# Substitutions in a minibinder directed at a DUF2947 protein

The target was a DUF2947 domain-containing protein from Gammaproteobacteria. Its binding site combined exposed aromatic side chains with several acidic ones, spread over helices, loops and a short stretch of strand. The binder was a helical minibinder of 88 residues that faced this site mainly with its second helix.

Target sequence: MSQYRSLADSGKEWVFRREEPFVSAEDRAAILLMTEPAGANIWRDYVSDAFLYPDLFSSDMWVKTGKTGEGDWESAWESDEPNLPAEVSAHCEQWGSDTKVYFCCHADFVIETTWGVFSRNWKAFLFLDSDAVLVGRKKKQALQFCENGKVALLMRG

Starting binder sequence: MTRAEELLQTYEGRVLARQLLKIARSDRNGEDAYEAALEVAADNNMSVLDAYELLNAEIDRKGVDRGSGIIAEVLEELEEEIEVIAAQ

Predicted starting complex, target first:
Amino acid sequence: MSQYRSLADSGKEWVFRREEPFVSAEDRAAILLMTEPAGANIWRDYVSDAFLYPDLFSSDMWVKTGKTGEGDWESAWESDEPNLPAEVSAHCEQWGSDTKVYFCCHADFVIETTWGVFSRNWKAFLFLDSDAVLVGRKKKQALQFCENGKVALLMRG
Amino acid sequence: MTRAEELLQTYEGRVLARQLLKIARSDRNGEDAYEAALEVAADNNMSVLDAYELLNAEIDRKGVDRGSGIIAEVLEELEEEIEVIAAQ
Repeated sequence: MSQYRSLADSGKEWVFRREEPFVSAEDRAAILLMTEPAGANIWRDYVSDAFLYPDLFSSDMWVKTGKTGEGDWESAWESDEPNLPAEVSAHCEQWGSDTKVYFCCHADFVIETTWGVFSRNWKAFLFLDSDAVLVGRKKKQALQFCENGKVALLMRG
Repeated sequence: MTRAEELLQTYEGRVLARQLLKIARSDRNGEDAYEAALEVAADNNMSVLDAYELLNAEIDRKGVDRGSGIIAEVLEELEEEIEVIAAQ
């Protein structure tokens, strides 16, 4: 059984095919929507076995209590600045461009890609979902983007 | 309760509302933004009215000026399409 499903069939591929922000064909090929069961395993292992959506996280779950810092994504996103906020890049500085990452929109919608692809195309990813939790495969660092324009810098316990 | 109000009770509906406002604020011109809004609606089984109401709800929530440039153009085009559909 493949671990991946068609992003086009999900109705979300158009997000990565806009003229602006532009996502190269090479990068699009590395943006892999996981099947619901495979994505649910990632969500359970990295994010939560109790909450299925980021806006339902209780105040005592690790994403809310594990914050070690904060950045501001929204002003950079709305500007011509191409780079992630410096606080985000610094938080994930141990990650290489080939580090596997999971962009976890909710329990049934998890995208696998690399840190390089995410970093180059972060505006398109946040256009898709600006409440997502991003985790690195076998890494302690994580990020939660919030619709209020802030990004929580997290360490998985 | 309207369809838009029902959608906003779900995570997916709130994400869609945010996408519609991002389109209206980030695209190069009103025509591209309007076409993208229709694509969002079609791809998510929303009527043009649903998309219009979600966009208005997100504008209100975010406190953005609905008379500003491209936002006004998108709202106007959606309103015209709703009138065309209603006249059928």

All structures and binding outcomes described here were computed, and none was measured. Each mutant was made from, and compared with, the best design up to that point, called the working design. Residues belong to the binder unless identified as the target's.

## Asp43Ala

Asp43, in the third helix, only grazed target Gly11 and Trp14. What Asp43Ala did, in the prediction, was boost binding, and the mutant became the working design.

The alanine rested against target Trp14, whose indole ring probably suited a methyl group better than a carboxylate that needs to stay hydrated. Elsewhere, Glu12 gained a hydrogen bond to target His106, Val15 met target Asp129 and Gln19 met target Phe127, although Ile23 lost contact with target Trp14.

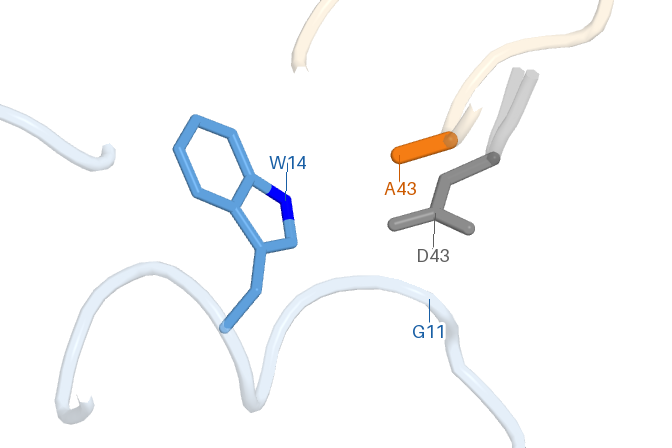
Asp43Ala beside target Gly11 and Trp14, with the old side chain in gray, the new one in orange and the target's residues in blue. Only one of the repeated predictions is pictured each time, with dashes for its possible hydrogen bonds; the text goes by what most predictions agree on, which may be fewer bonds.

## Asp27Ser and Tyr34Phe

Asp27, in a loop, formed a salt bridge with target Arg18, whereas Tyr34, in the third helix, had no lasting contact with the target. Predicted binding with Asp27Ser and Tyr34Phe improved, and both were carried forward.

Neither new residue engaged the target, so the contacts did not explain the gain, and neither substitution could be credited alone. The loop's salt bridge was apparently dispensable in this setting.

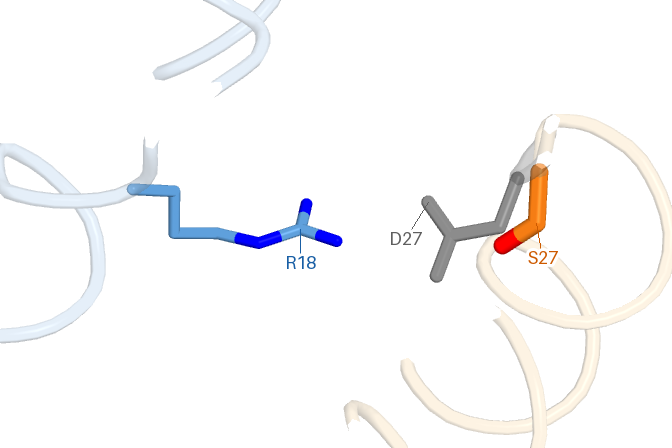
Asp27Ser, shown with target Arg18.

## Glu39Arg

Glu39, in the third helix, lay against target Trp14. Glu39Arg seemed to leave the computed affinity intact, and the working design was unchanged.

Arginine touched the same ring. Tolerance of a charge reversal suggested that this contact relied on the methylene groups common to both side chains more than on their charged ends.

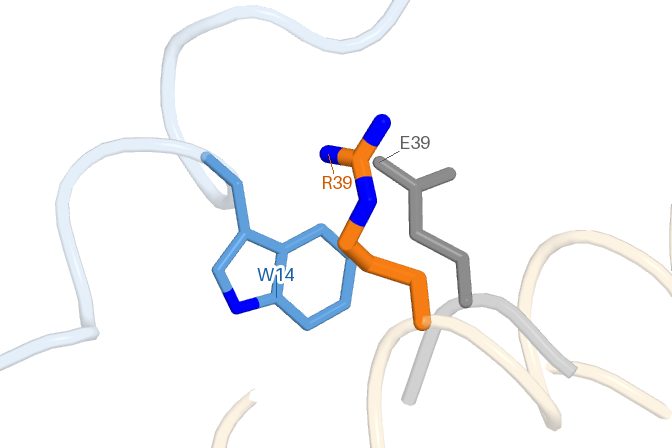
Glu39Arg next to target Trp14.

## Arg25Asp

Arg25, in the second helix, formed salt bridges with target Glu74 and Glu78. Next to the working design, the Arg25Asp mutant was predicted to bind the target worse, and it was set aside.

Aspartate found no partner, and Lys22 also lost its hydrogen bond to target Ser130. A short, negative side chain was probably ill suited to an acidic patch that arginine could both reach and complement.

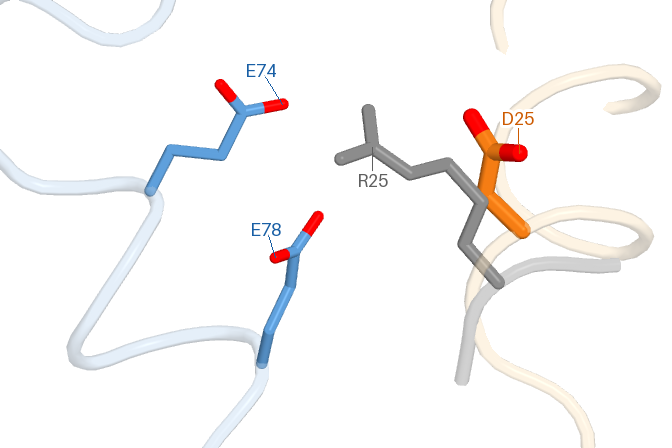
Arg25Asp with target Glu74 and Glu78.

## Tyr11Ile and Val15Trp

Tyr11, in the second helix, nestled among target Tyr53, Pro54, Asp55, His106, Asp129 and Asp131, and hydrogen-bonded to target Asp129 and the backbone of target Cys105. Val15, one turn along, touched target Asp129. With Tyr11Ile and Val15Trp in place, modelled binding fell, and neither was kept.

The binder shifted on the target. Ile11 was disengaged, while Trp15 lay against target Lys12, Trp14, Val15 and Leu128 and hydrogen-bonded to the backbone of the last. Lys22 gained hydrogen bonds to the target backbone, but the salt bridges from Arg14 to target Asp55 and from Arg18 to target Asp131 disappeared. The new contacts apparently did not repay the loss of this network, though the effects of the two substitutions could not be separated.

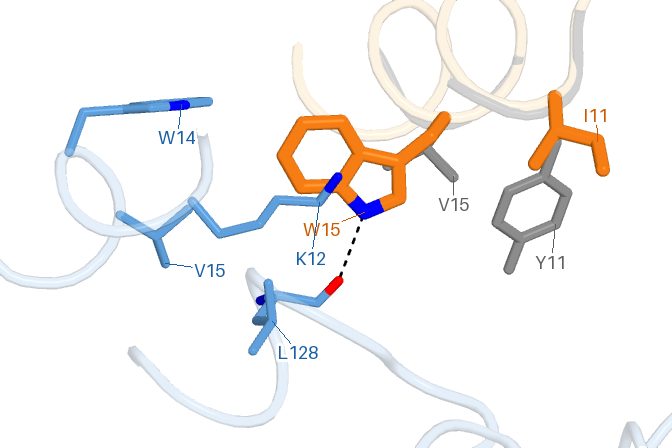
Tyr11Ile and Val15Trp with target Lys12, Trp14, Val15 and Leu128, the old binder superimposed on the new pose.

## Tyr11Phe, Val15Asp, Arg18Lys and Arg25Asn

These substitutions ran along the second helix. Tyr11 hydrogen-bonded to target Cys105 and Asp129, Val15 touched that same aspartate, Arg18 paired with target Asp55 and Asp131, and Arg25 with target Glu74 and Glu78. What the combination did was reduce predicted binding sharply, and it was discarded.

Phe11, lacking the hydroxyl, retained only contacts with target Tyr53 and Asp55. Asp15 had no stable partner, Lys18 paired with target Glu147 instead, and Asn25 scarcely reached target Glu78. Lost hydrogen bonds and a more negative helix facing an acidic surface probably both contributed.

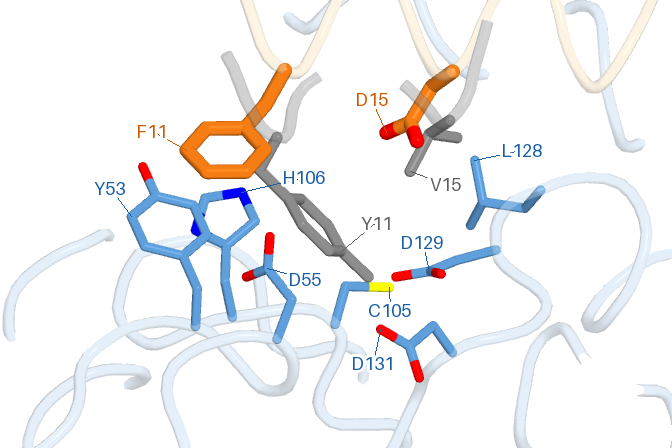
Tyr11Phe and Val15Asp among target residues including Tyr53, Asp55, Cys105 and Asp129.

## Ser26Trp

Ser26, at the end of the second helix, sat against target Trp77. Computed binding with Ser26Trp worsened, so the serine stayed.

The tryptophan touched target Trp77 and Glu78, and Gln19 gained contact with target Trp14. These additions did not account for the decline, although a bulky ring may have been awkward to accommodate where a small residue already reached the target.

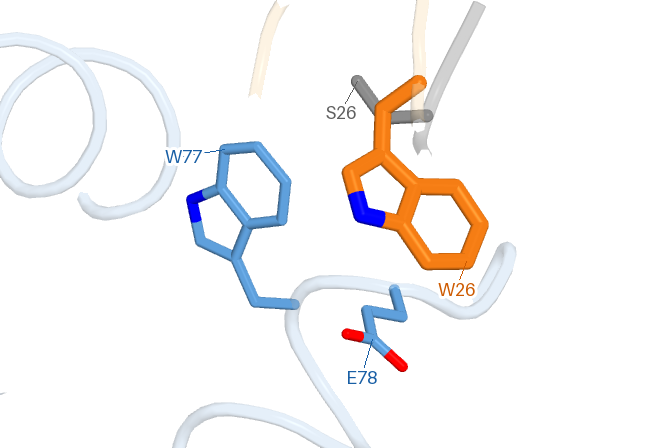
Ser26Trp beside target Trp77 and Glu78.

## Tyr11Phe, Gln19Val, Lys22Phe and Ser26Tyr

In the working design, Tyr11 made its hydrogen bonds to target Cys105 and Asp129, and Gln19 lay against target Phe127 and bonded to its backbone. Lys22 touched target Trp77 and Phe127 and hydrogen-bonded to target Ser130, while Ser26 touched target Trp77. Together, the four substitutions seemed to diminish predicted affinity greatly, and none was retained.

Phe22 contacted a broad patch including target Trp73, Trp77 and Phe127, and Tyr26 hydrogen-bonded to target Glu74. However, the hydrogen bonds of positions 11, 19 and 22 were gone, and Val19 made only glancing contact. Added aromatic surface was apparently a poor exchange for these polar interactions, though no single substitution could be blamed.

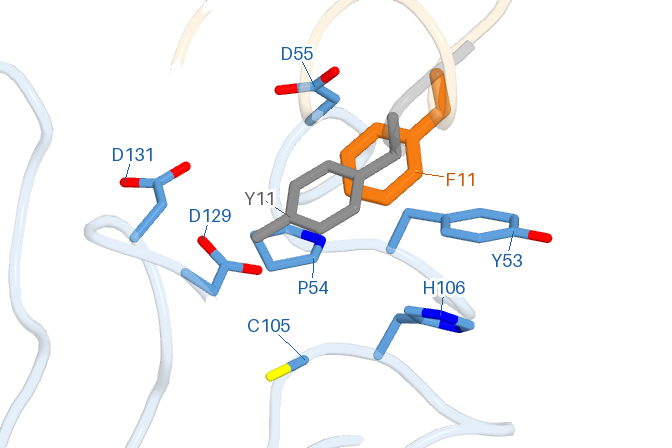
Tyr11Phe with target Tyr53, Pro54, Asp55, Cys105, His106, Asp129 and Asp131.

## Arg14Val, Val15Gly, Arg18Lys and Ile23Met

Within the second helix, Arg14 paired with target Asp55, and Arg18 with target Asp55 and Asp131. Val15 touched target Asp129, and Ile23 touched target Phe127. Next to the working design, this mutant was expected to bind far worse, and it was dropped.

The binder could not be placed reliably, so no new contacts could be read. Removing a positive charge and introducing glycine, which tends to destabilize helices, were plausible causes.

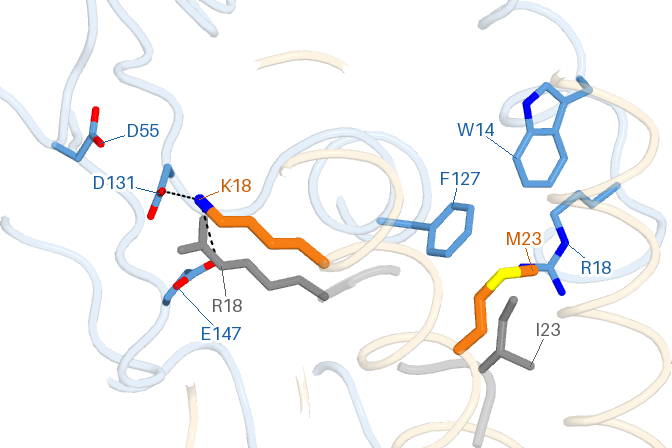
Arg18Lys and Ile23Met with the target's Trp14, Arg18, Asp55, Phe127, Asp131 and Glu147.

## Arg14Lys and Ile23Val

Arg14 formed its salt bridge with target Asp55, and Ile23 leaned on target Phe127. With Arg14Lys and Ile23Val in place, predicted binding fell, and the pair was not adopted.

Lys14 preserved the salt bridge, and Val23 touched target Trp14 and Phe127. Gln19 gained a hydrogen bond to the backbone of target Leu128, while Ala43 lost contact with target Trp14. These modest rearrangements offered no clear explanation.

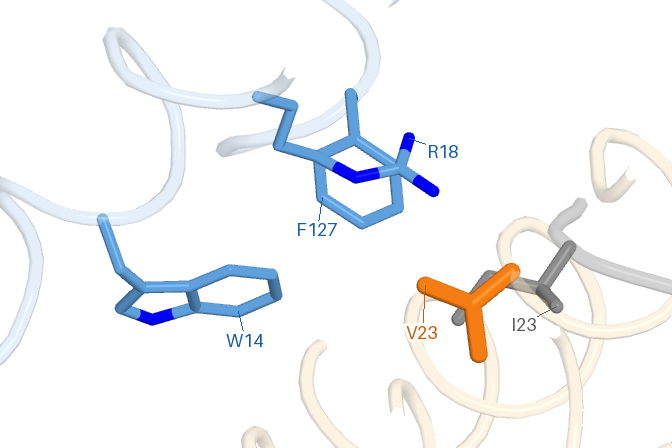
Ile23Val near the target's Trp14, Arg18 and Phe127.

## Ala57Gln

Ala57, in the fourth helix, made no persistent contact with the target. What Ala57Gln did, essentially, was leave modelled binding as it was, and the alanine was kept.

Glutamine likewise found no partner, consistent with a position outside the interface.

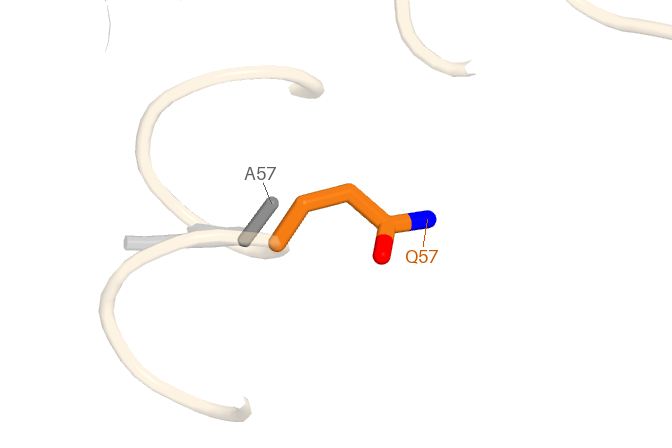
Ala57Gln, with no target residue near enough to be drawn.

## Gln19Arg

Gln19, midway along the second helix, rested on target Phe127 and hydrogen-bonded to its backbone. Predicted binding with Gln19Arg worsened markedly, and the substitution was rejected.

Arginine preserved both interactions and added contact with target Trp14 and a hydrogen bond to the backbone of target Leu128, so the contacts alone did not explain the loss. One possibility was that this spot suited a neutral amide of glutamine's size, and that partly burying a larger, charged group cost more than it returned.

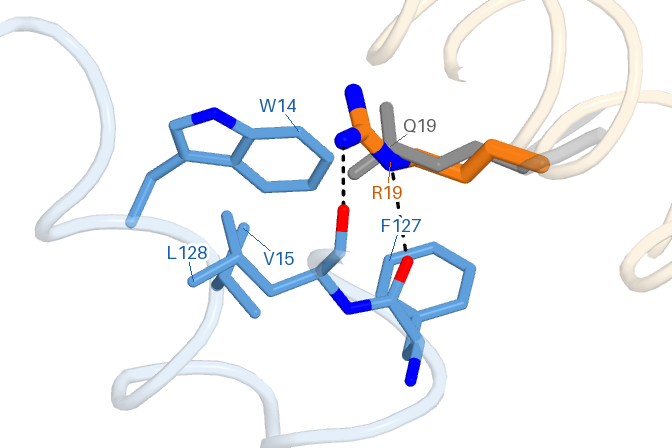
Gln19Arg with the target's Trp14, Val15, Phe127 and Leu128.

## Arg14Lys, Asp32Ser, Glu39Gln and Val84Glu

Arg14 paired with target Asp55, and Glu39 lay against target Trp14. Asp32, in the third helix, and Val84, in the fifth, had no regular partners on the target. The four substitutions seemed to enhance computed affinity, and all entered the working design.

Lys14 and Gln39 maintained their predecessors' contacts, Ser32 and Glu84 remained unengaged, and Lys22 gained contact with target Trp73. Removing two carboxylates from the third helix may have eased the approach to an acidic site, but no substitution was isolated. Because Arg14Lys had also appeared in a poorer mutant, its own effect remained uncertain.

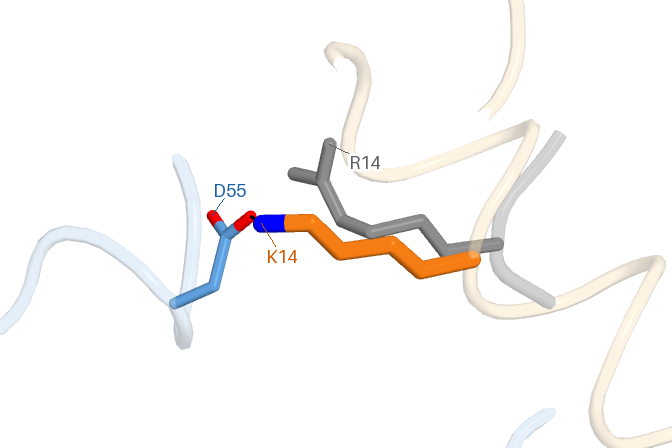
Arg14Lys beside target Asp55.

## Lys22Met, Arg25Glu, Arg28Lys and Arg61Tyr

Lys22 lay across target Trp73, Trp77 and Phe127 and hydrogen-bonded to target Ser130. Arg25 paired with target Glu78, the loop residue Arg28 brushed target Glu20, and Arg61, in the fourth helix, paired with target Glu147. Next to the working design, the mutant was predicted to bind much more weakly, and it was set aside.

No dependable binding arrangement emerged. The likeliest reason was electrostatic, since three positive side chains were removed, one of them replaced by an acid at a position that had faced a target glutamate.

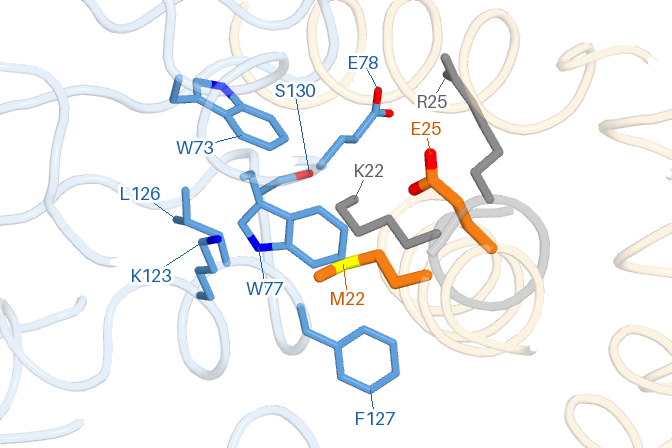
Lys22Met and Arg25Glu overlaid on the earlier design's pose, with target residues including Trp73, Trp77, Glu78, Phe127 and Ser130.

## Tyr11Leu

Tyr11 still sat among target Tyr53, His106 and their neighbours, hydrogen-bonded to target Cys105 and Asp129. With Tyr11Leu in place, computed binding fell steeply, so the tyrosine was retained.

Leucine touched only target Tyr53 and His106. Lys14 and Arg18 lost their salt bridges to target Asp55 and Asp131, Val15 parted from target Asp129, and Glu58 came close to the like-charged target Glu147. This single substitution suggested that tyrosine's ring and hydroxyl also held neighbouring residues in register, in keeping with the decline of every mutant that replaced it.

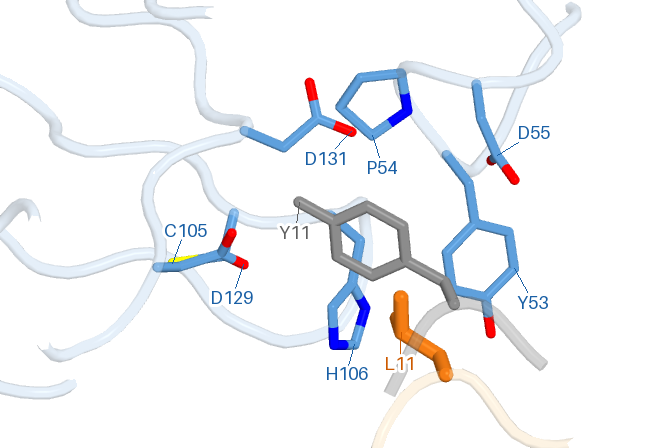
Tyr11Leu among target Tyr53, Pro54, Asp55, Cys105, His106, Asp129 and Asp131.

## Gln19Phe

Gln19 continued to touch target Phe127 and bond to its backbone. What Gln19Phe did was greatly reduce predicted binding, and the working design stood.

The mutant's position on the target was too uncertain to assign contacts. Phenylalanine is bulky and cannot supply the side-chain hydrogen bond, which, alongside the arginine and valine mutants, suggested a need for both the size and the neutral polarity of glutamine.

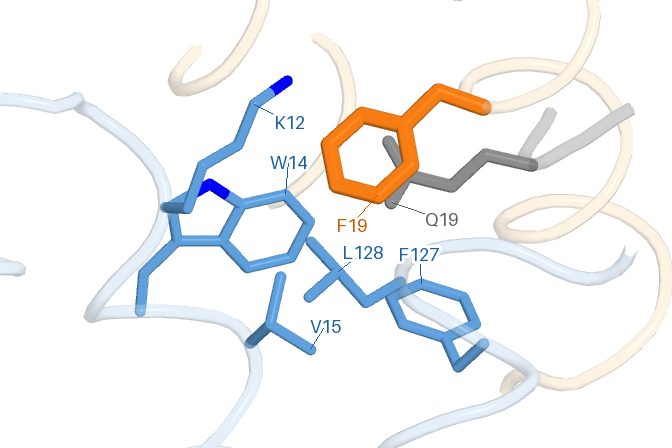
Gln19Phe with the target's Lys12, Trp14, Val15, Phe127 and Leu128.

## The final design and the target's preferences

The best design carried Arg14Lys, Asp27Ser, Asp32Ser, Tyr34Phe, Glu39Gln, Asp43Ala and Val84Glu. It was predicted to bind far better than the starting design, and its interface was modelled with confidence.

Final binder sequence: MTRAEELLQTYEGKVLARQLLKIARSSRNGESAFEAALQVAAANNMSVLDAYELLNAEIDRKGVDRGSGIIAEVLEELEEEIEEIAAQ

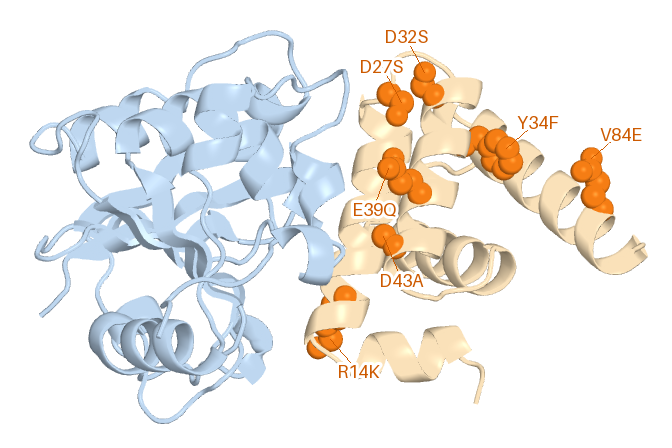
The whole final complex, with the target in pale blue, the binder in pale orange and the side chains that differ from the start as orange spheres.

The predictions favored a second helix carrying tyrosine at position 11, bonded to target Cys105 and Asp129, and glutamine at position 19, bonded to the backbone of target Phe127. Around these, positive side chains matched the acidic surface: Lys14, Arg18, Arg25, Arg61 and Lys62 paired with target Asp55, Asp131, Glu78, Glu147 and Glu74, respectively. Lys22, Ile23 and a small Ser26 covered the aromatic patch of target Trp73, Trp77 and Phe127. In the third helix, Gln39, Val40 and Ala43 met target Trp14, with alanine favored over aspartate at position 43 and either charge tolerated at position 39.

The predictions disfavored replacing Tyr11 or Gln19, placing an acid at position 25, or putting a large aromatic residue at position 26, and additional contacts did not by themselves signal improvement. The favored designs preserved the chemistry of the second helix and, among other changes, shed acidic side chains from the adjoining loop and third helix.